# Mutating a nanobody against a Mycosphaerellaceae NTF2-related export protein

The target, an NTF2-related export protein from Mycosphaerellaceae: MADPAATATPFLERYFTTFDFGSRATLEGFYTSSSRLTFEDTTCTGASEIVPFLFEAPKQLEHKRAKTVVDEIGSGGNLSVLVTGLLEFGKRGTTSKFATSLVLGRKEGGTDGEERWVILSQIISISFDGSEEVDMDD

The starting nanobody, numbered sequentially rather than by an antibody scheme: QVQLVESGGALVQPGGSLRLSCAASGFTDPPIMERWYRQAPGKEREWVAGMWSGGSAASYEDSVKGRFTISRDDARNTVYLQMNSLKPEDTAVYYCNVLSGGRYWGQGTQVTVSS

Structure prediction before any mutation:
Amino acid sequence: MADPAATATPFLERYFTTFDFGSRATLEGFYTSSSRLTFEDTTCTGASEIVPFLFEAPKQLEHKRAKTVVDEIGSGGNLSVLVTGLLEFGKRGTTSKFATSLVLGRKEGGTDGEERWVILSQIISISFDGSEEVDMDD
Amino acid sequence: QVQLVESGGALVQPGGSLRLSCAASGFTDPPIMERWYRQAPGKEREWVAGMWSGGSAASYEDSVKGRFTISRDDARNTVYLQMNSLKPEDTAVYYCNVLSGGRYWGQGTQVTVSS
């Protein structure tokens, strides 16, 4: 694969546009029955659990993506993706930093040789100013 | 000033039920997610259940699915964990956790399942 980042970019644009501004019910097409999503330790398996979970995430949430790093994984053509930036919540200006790690795999049966991607694994973490490493024992 | 206060932990027999409560106050940012964690002696803390603030769908760690239910009373700013069919393996200190402009933890409440 000559440029993994360029390959992943259209997929990531569709994913985040759908999440932030589109119908989250249509996110089902981005996952499989065996996909896993973990948000801050909360874990969902399969599109049937993942999509309802994401559907109920705050509605006025927007990803302001700052950096994307993409690399190939092994010989199977999977991509490892890291996206970082800011999450904005509503018009009150509440923000946090986010990191989303994705493993993308190819979906069998694309039209006329067109490659299709799905999310096999996704980990989402958020960070807050000044409280990121609060010790539980305190 | 943010406070999370858990209550409801007790000693119960296997097969018993408990309801844990987590009363929340002092948040200046809207909460994002409410969660329950637990920590058994000598083990790392593990996630048990979670739900988005304002949502009704919940997610659970595999070993508690069908036995535990997370719920929320928004009028009281309280999160609950209903635990049914308790097993000795559920013995742990249970912690409430809220994401809201930060990660906030309660002090924990002890659940002991023993005959």

All structures and binding effects below were predicted by computer, not measured.

## D29I, L99M and S100F

In the binder's CDR1, D29 grazed target T94; in CDR3, L99 rested against target F39 and S100 had no steady partner. On this prediction, the three mutations would make binding weaker, so the starting design remained the baseline. M99 reached further, adding target E40 and I126, but binder R35 lost its hydrogen bond to the target's E40 backbone. I29 and F100 made only glancing contact, perhaps leaving their hydrophobic side chains exposed.

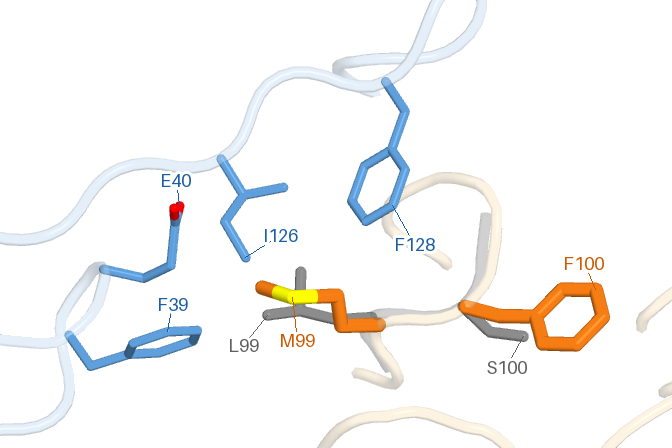
L99M and S100F near target F39, E40, I126 and F128, with old side chains gray, new ones orange and target residues blue. Dashes in these pictures mark polar contacts in a single prediction; the text follows the consensus of the predictions, so the two can differ.

## M33F

M33, in CDR1, lay against the target's aromatic F39 and F53. With M33F, the binder may well bind just as before, according to the prediction. The ring kept both partners and added target T42, suggesting that either hydrophobic side chain suited this patch. The baseline kept methionine.

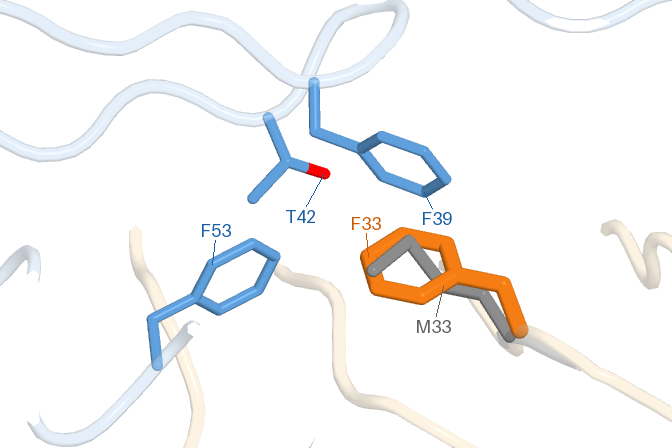
M33F beside target F39, T42 and F53.

## D29T

Binder D29 had only its slight contact with target T94. With D29T in place, the modelled binder appeared to match the baseline, and the mutation was not kept. Threonine made the same faint contact, so the aspartate's charge probably contributed little.

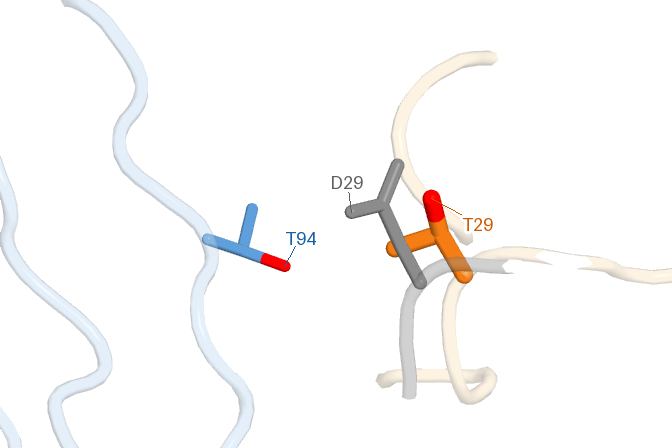
D29T beside target T94.

## L99F and G101L

In CDR3, L99 contacted target F39, while G101 skimmed target F128 and S131. Predicted binding after L99F and G101L was reduced, tentatively, and both were dropped. The mutant could not be placed reliably on the target. Two larger side chains may have crowded the loop, but no contacts were available to check this.

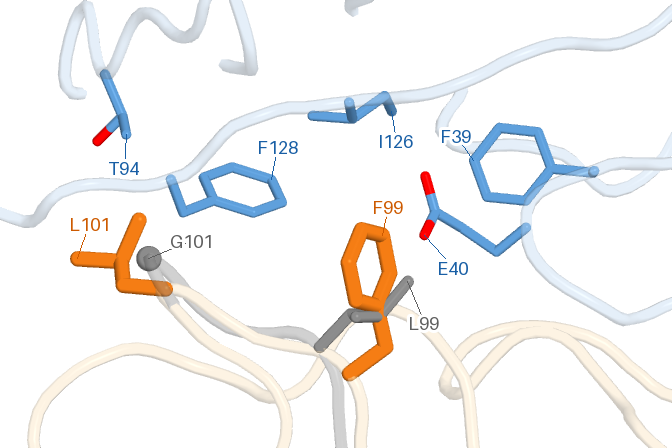
L99F and G101L with target F39, E40, T94, I126 and F128.

## W52L and G55A

W52, in CDR2, spread across target F39, F53, E56, A57 and P58 and hydrogen-bonded to the F53 backbone. Binder G55 only brushed target E56. Were the binder to take on W52L and G55A, the expected result would be a large loss of binding, so the baseline stood. No dependable complex emerged. Leucine lacks tryptophan's broad ring and its hydrogen-bond donor, making W52L the likelier cause, though G55A may have contributed.

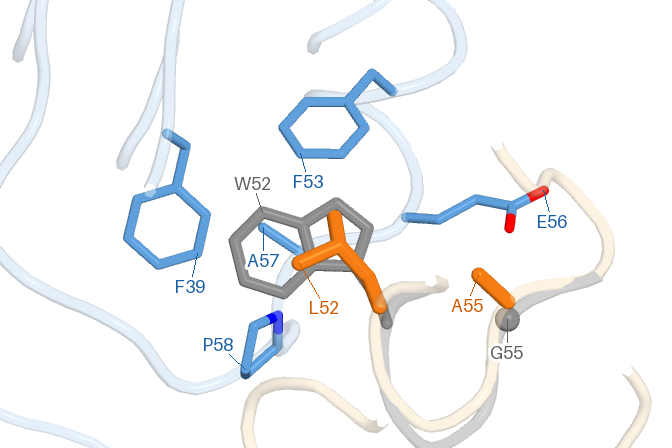
W52L and G55A with target F39, F53, E56, A57 and P58.

## P30D, I32L and S100A

Neither P30 in CDR1 nor S100 in CDR3 had a steady partner, while binder I32 touched target F89 and F128. Introducing P30D, I32L and S100A raised the predicted affinity, and this mutant became the baseline.

D30 settled against the target's stretch from F89 to T94, forming a salt bridge with R92 and hydrogen bonds to T94 and the K91 and R92 backbone. L32 met target P58 and F89, and A100 grazed target F128. A short carboxylate suits a basic loop with accessible backbone, and unlike proline, aspartate has a backbone NH to donate. D30 was thus the plausible driver, although it was not tested alone.

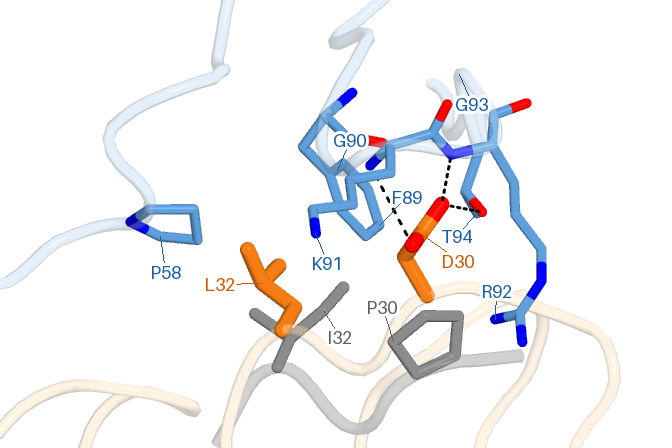
P30D and I32L beside target P58 and the stretch from F89 to T94.

## D30E, G55N and L99N

Binder D30 held the target's basic loop, G55 brushed target E56, and L99 now only skimmed target E40 and F128. On this prediction, the three mutations would make binding much weaker, and none was retained. E30 kept a hydrogen bond to the target's K91 backbone but lost the bonds to R92 and T94. Neither asparagine found a firm partner. Since glutamate preserves the charge, side-chain length may matter at position 30.

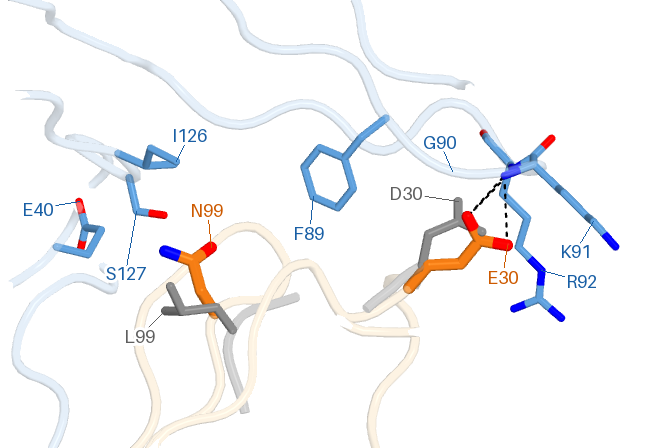
D30E and L99N with target E40, F89 to R92, I126 and S127.

## D30R, M33L and L99W

Binder D30 paired with target R92, M33 lay against target F39 and F53, and L99 made only light contacts. With D30R, M33L and L99W, the binder may well bind far less avidly, the prediction suggested, so the baseline was unchanged. The mutant's position on the target was uncertain. Arginine facing target K91 and R92 could be repelled, but the other mutations may also have hurt.

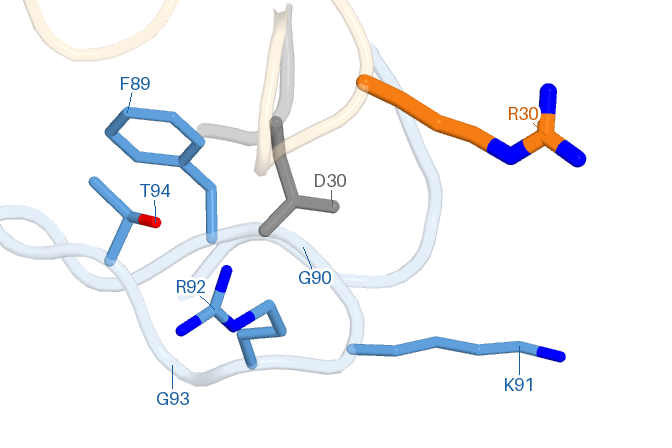
D30R with the target stretch from F89 to T94.

## P31D and G101D

P31 in CDR1 grazed target F89, and G101 in CDR3 grazed target T94 and F128. With both aspartates in place, the modelled binder appeared to underperform the baseline and was set aside. It bound in a different pose, with D31 hydrogen-bonded to the backbone of target K59 and Q60, and D101 against target R92. These contacts apparently did not compensate for leaving the earlier arrangement.

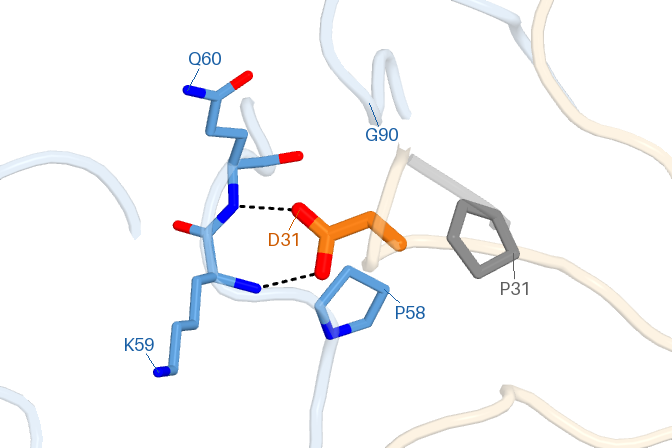
P31D near target P58, K59, Q60 and G90, with the old binder laid onto the new pose.

## D29F

Binder D29 now leaned on target T94 and hydrogen-bonded through its backbone to target R92. Predicted binding after D29F was improved, tentatively, and the mutant became the baseline. F29 kept the same contacts. Elsewhere, binder L32 reached target I126, and binder S56 and A57 gained hydrogen bonds to target E56. The ring may have helped seat the binder, but its own contacts did not explain the gain.

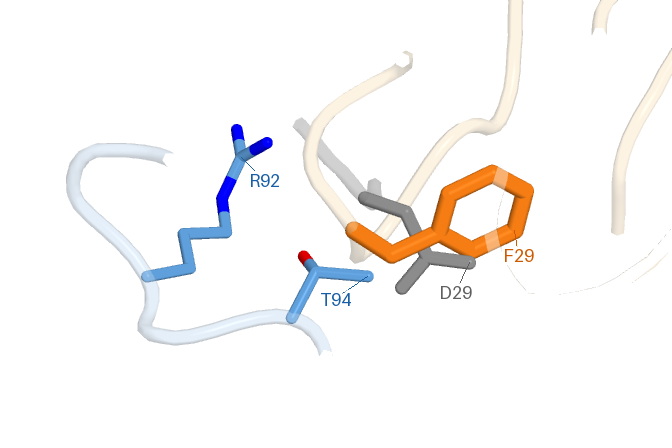
D29F beside target R92 and T94.

## Y104H

Y104, in CDR3, had no steady contact with the target. Were the binder to take on Y104H, the expected result would be a loss of binding, so tyrosine stayed. H104 only brushed target E133, while binder L32, A57 and S59 each lost a contact. The tyrosine may have supported the interface indirectly.

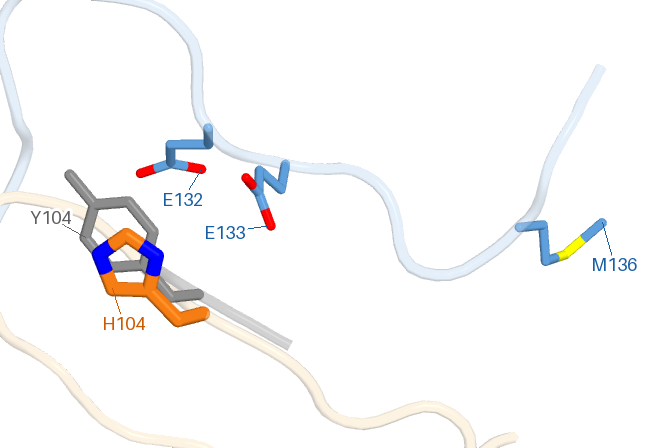
Y104H near target E132, E133 and M136.

## G101P

The backbone of G101, in CDR3, now hydrogen-bonded to target S96. Introducing G101P lowered the predicted affinity, and the baseline kept glycine. P101 touched target T94, but the bond to S96 vanished, as might be expected of a residue without a backbone NH. The leucine and aspartate tried here had also been in losing mutants, so the loop may need glycine's small size or flexibility.

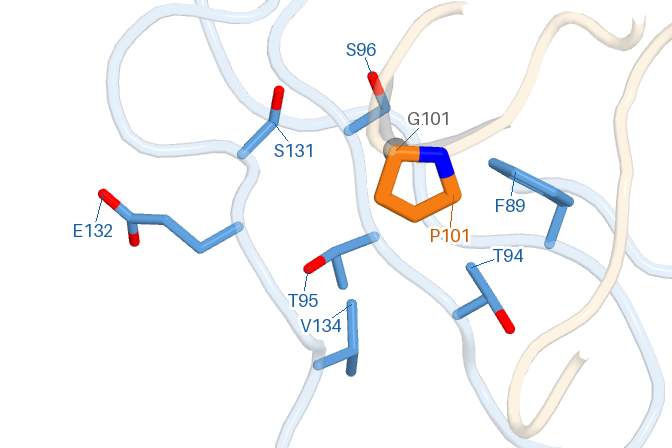
G101P near target F89, T94, T95 and S96.

## F29Y, D30Y and S56R

Binder F29 and D30 engaged the target around R92 and T94, and S56 in CDR2 hydrogen-bonded to target E56. On this prediction, the three mutations would make binding much weaker, and all were discarded. Y29 had no steady partner, Y30 merely lay against target R92, and R56 kept only a backbone bond to target E56. Binder R35 also lost its salt bridges. The release of the basic loop probably accounted for much of the drop.

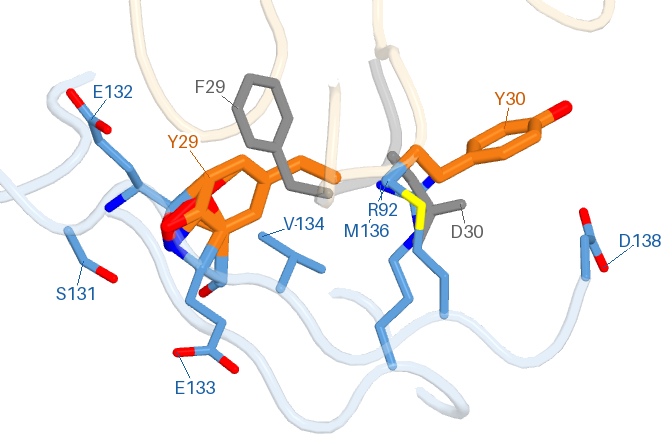
F29Y and D30Y with target R92, S131 to V134, M136 and D138, the old binder laid onto the new pose.

## P31F and A58G

P31 in CDR1 lightly touched target F89, and A58 in CDR2 had no steady partner. With P31F and A58G, the binder may well bind more avidly, by this prediction, and both entered the baseline. Neither new residue added a contact, but binder D30 regained its close fit against target T94 and binder L32 reached target L87. Altered backbone freedom may have let the loops settle; which mutation mattered was unresolved.

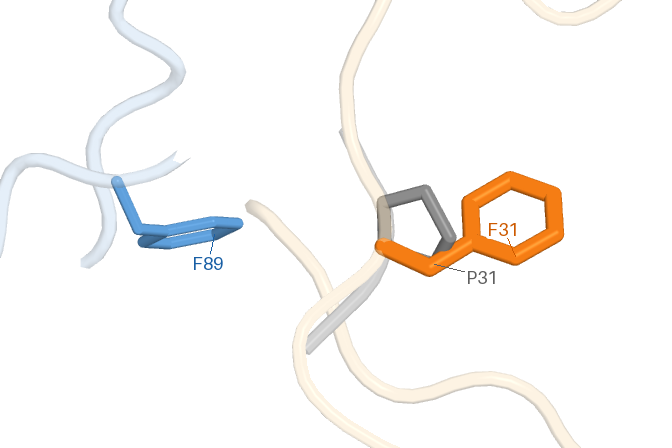
P31F beside target F89.

## D30N, L32F and S59Y

Binder D30 gripped the basic loop, L32 nestled among target P58, L87, F89 and I126, and S59 in CDR2 touched target T42. With all three mutations in place, the modelled binder appeared to fall far short of the baseline and was not kept. N30 lost all steady contact, and F32 traded target L87 and F89 for F39 and L61. Y59 added target C44 and F53, evidently without making up the difference. Asparagine is nearly aspartate's shape, so charge may also matter at position 30.

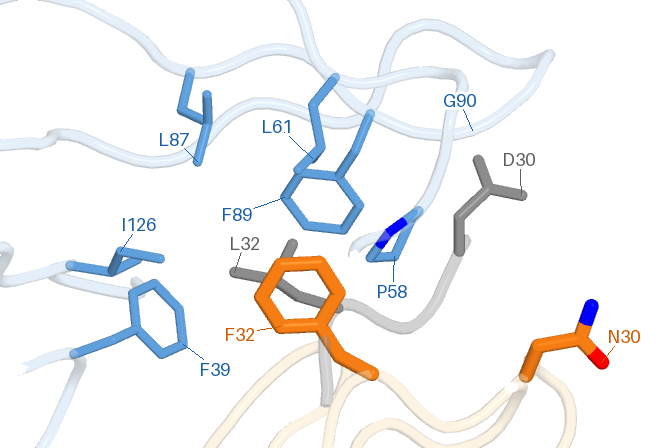
D30N and L32F with target F39, P58, L61, L87, F89, G90 and I126.

## D30W and S59R

Binder D30 bonded to target K91, R92 and T94, while S59 rested against target T42. Predicted binding after D30W and S59R was reduced, tentatively, leaving the baseline in place. R59 added target F53, but W30 retained only contact with target G90 and a backbone bond to T94. Tryptophan's bulk presumably could not replace the carboxylate's polar network.

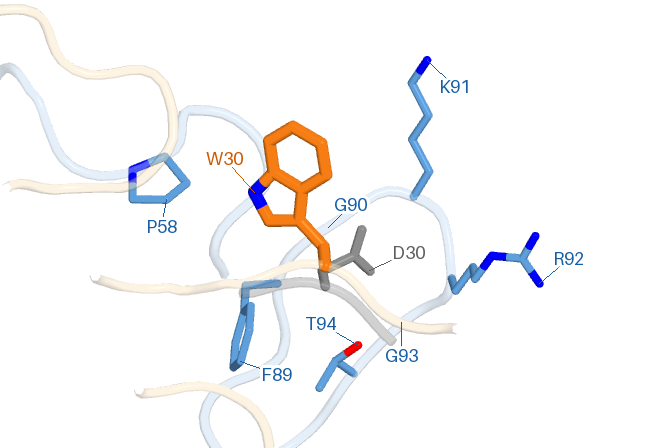
D30W beside target P58 and the stretch from F89 to T94.

## R35D and G102A

R35, in CDR1, formed salt bridges with target E40 and D41, and G102 in CDR3 skimmed target F128. Were the binder to take on R35D and G102A, the expected result would be essentially no change in binding, so neither was adopted. D35 had no steady partner and A102 grazed target S131. Binder R103 gained a salt bridge to target D41, which may have offset the charge reversal.

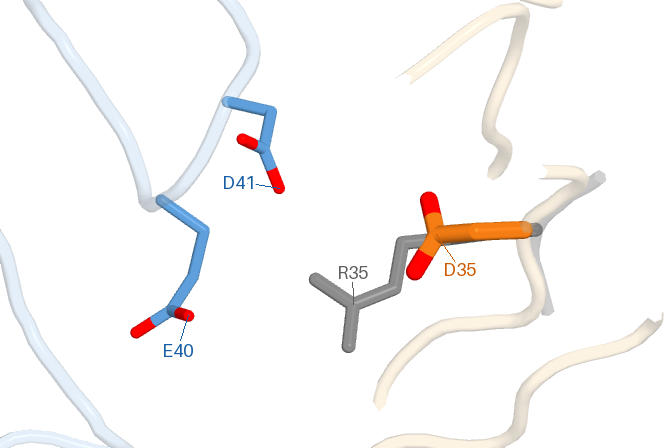
R35D beside target E40 and D41.

## The resulting design

The best design carried D29F, P30D, P31F, I32L, A58G and S100A. It was predicted to bind far better than the start, with a confidently modelled interface.

Its sequence: QVQLVESGGALVQPGGSLRLSCAASGFTFDFLMERWYRQAPGKEREWVAGMWSGGSAGSYEDSVKGRFTISRDDARNTVYLQMNSLKPEDTAVYYCNVLAGGRYWGQGTQVTVSS

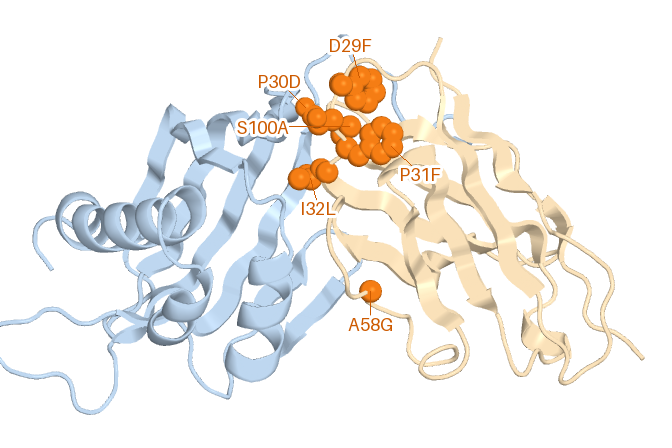
The whole final complex, with the target pale blue, the binder pale orange and side chains that differ from the start as orange spheres.

## What this target wants from a binder

The predictions favored a short, acidic side chain at binder position 30, facing the target's K91–R92 loop and T94. Every mutant that replaced this aspartate fared worse, although each carried other mutations too.

They also favored hydrophobic cover nearby: leucine at binder position 32 against target P58, L87, F89 and I126, methionine or phenylalanine at 33 against F39 and F53, and tryptophan at 52 spanning F39 and the F53–P58 stretch. Phenylalanine at 29 helped, as did F31 and G58 together, apparently indirectly.

Polar contacts completed the modelled interface, with binder S56 bonding to target E56 and binder R35, Y37 and R103 meeting the acidic E40–D41 pair, though R35 appeared replaceable. The predictions argued against replacing binder G101 or Y104, and no mutant that altered L99 came out ahead. Extra contacts were no reliable guide, especially when they came at the cost of the hold on the basic loop.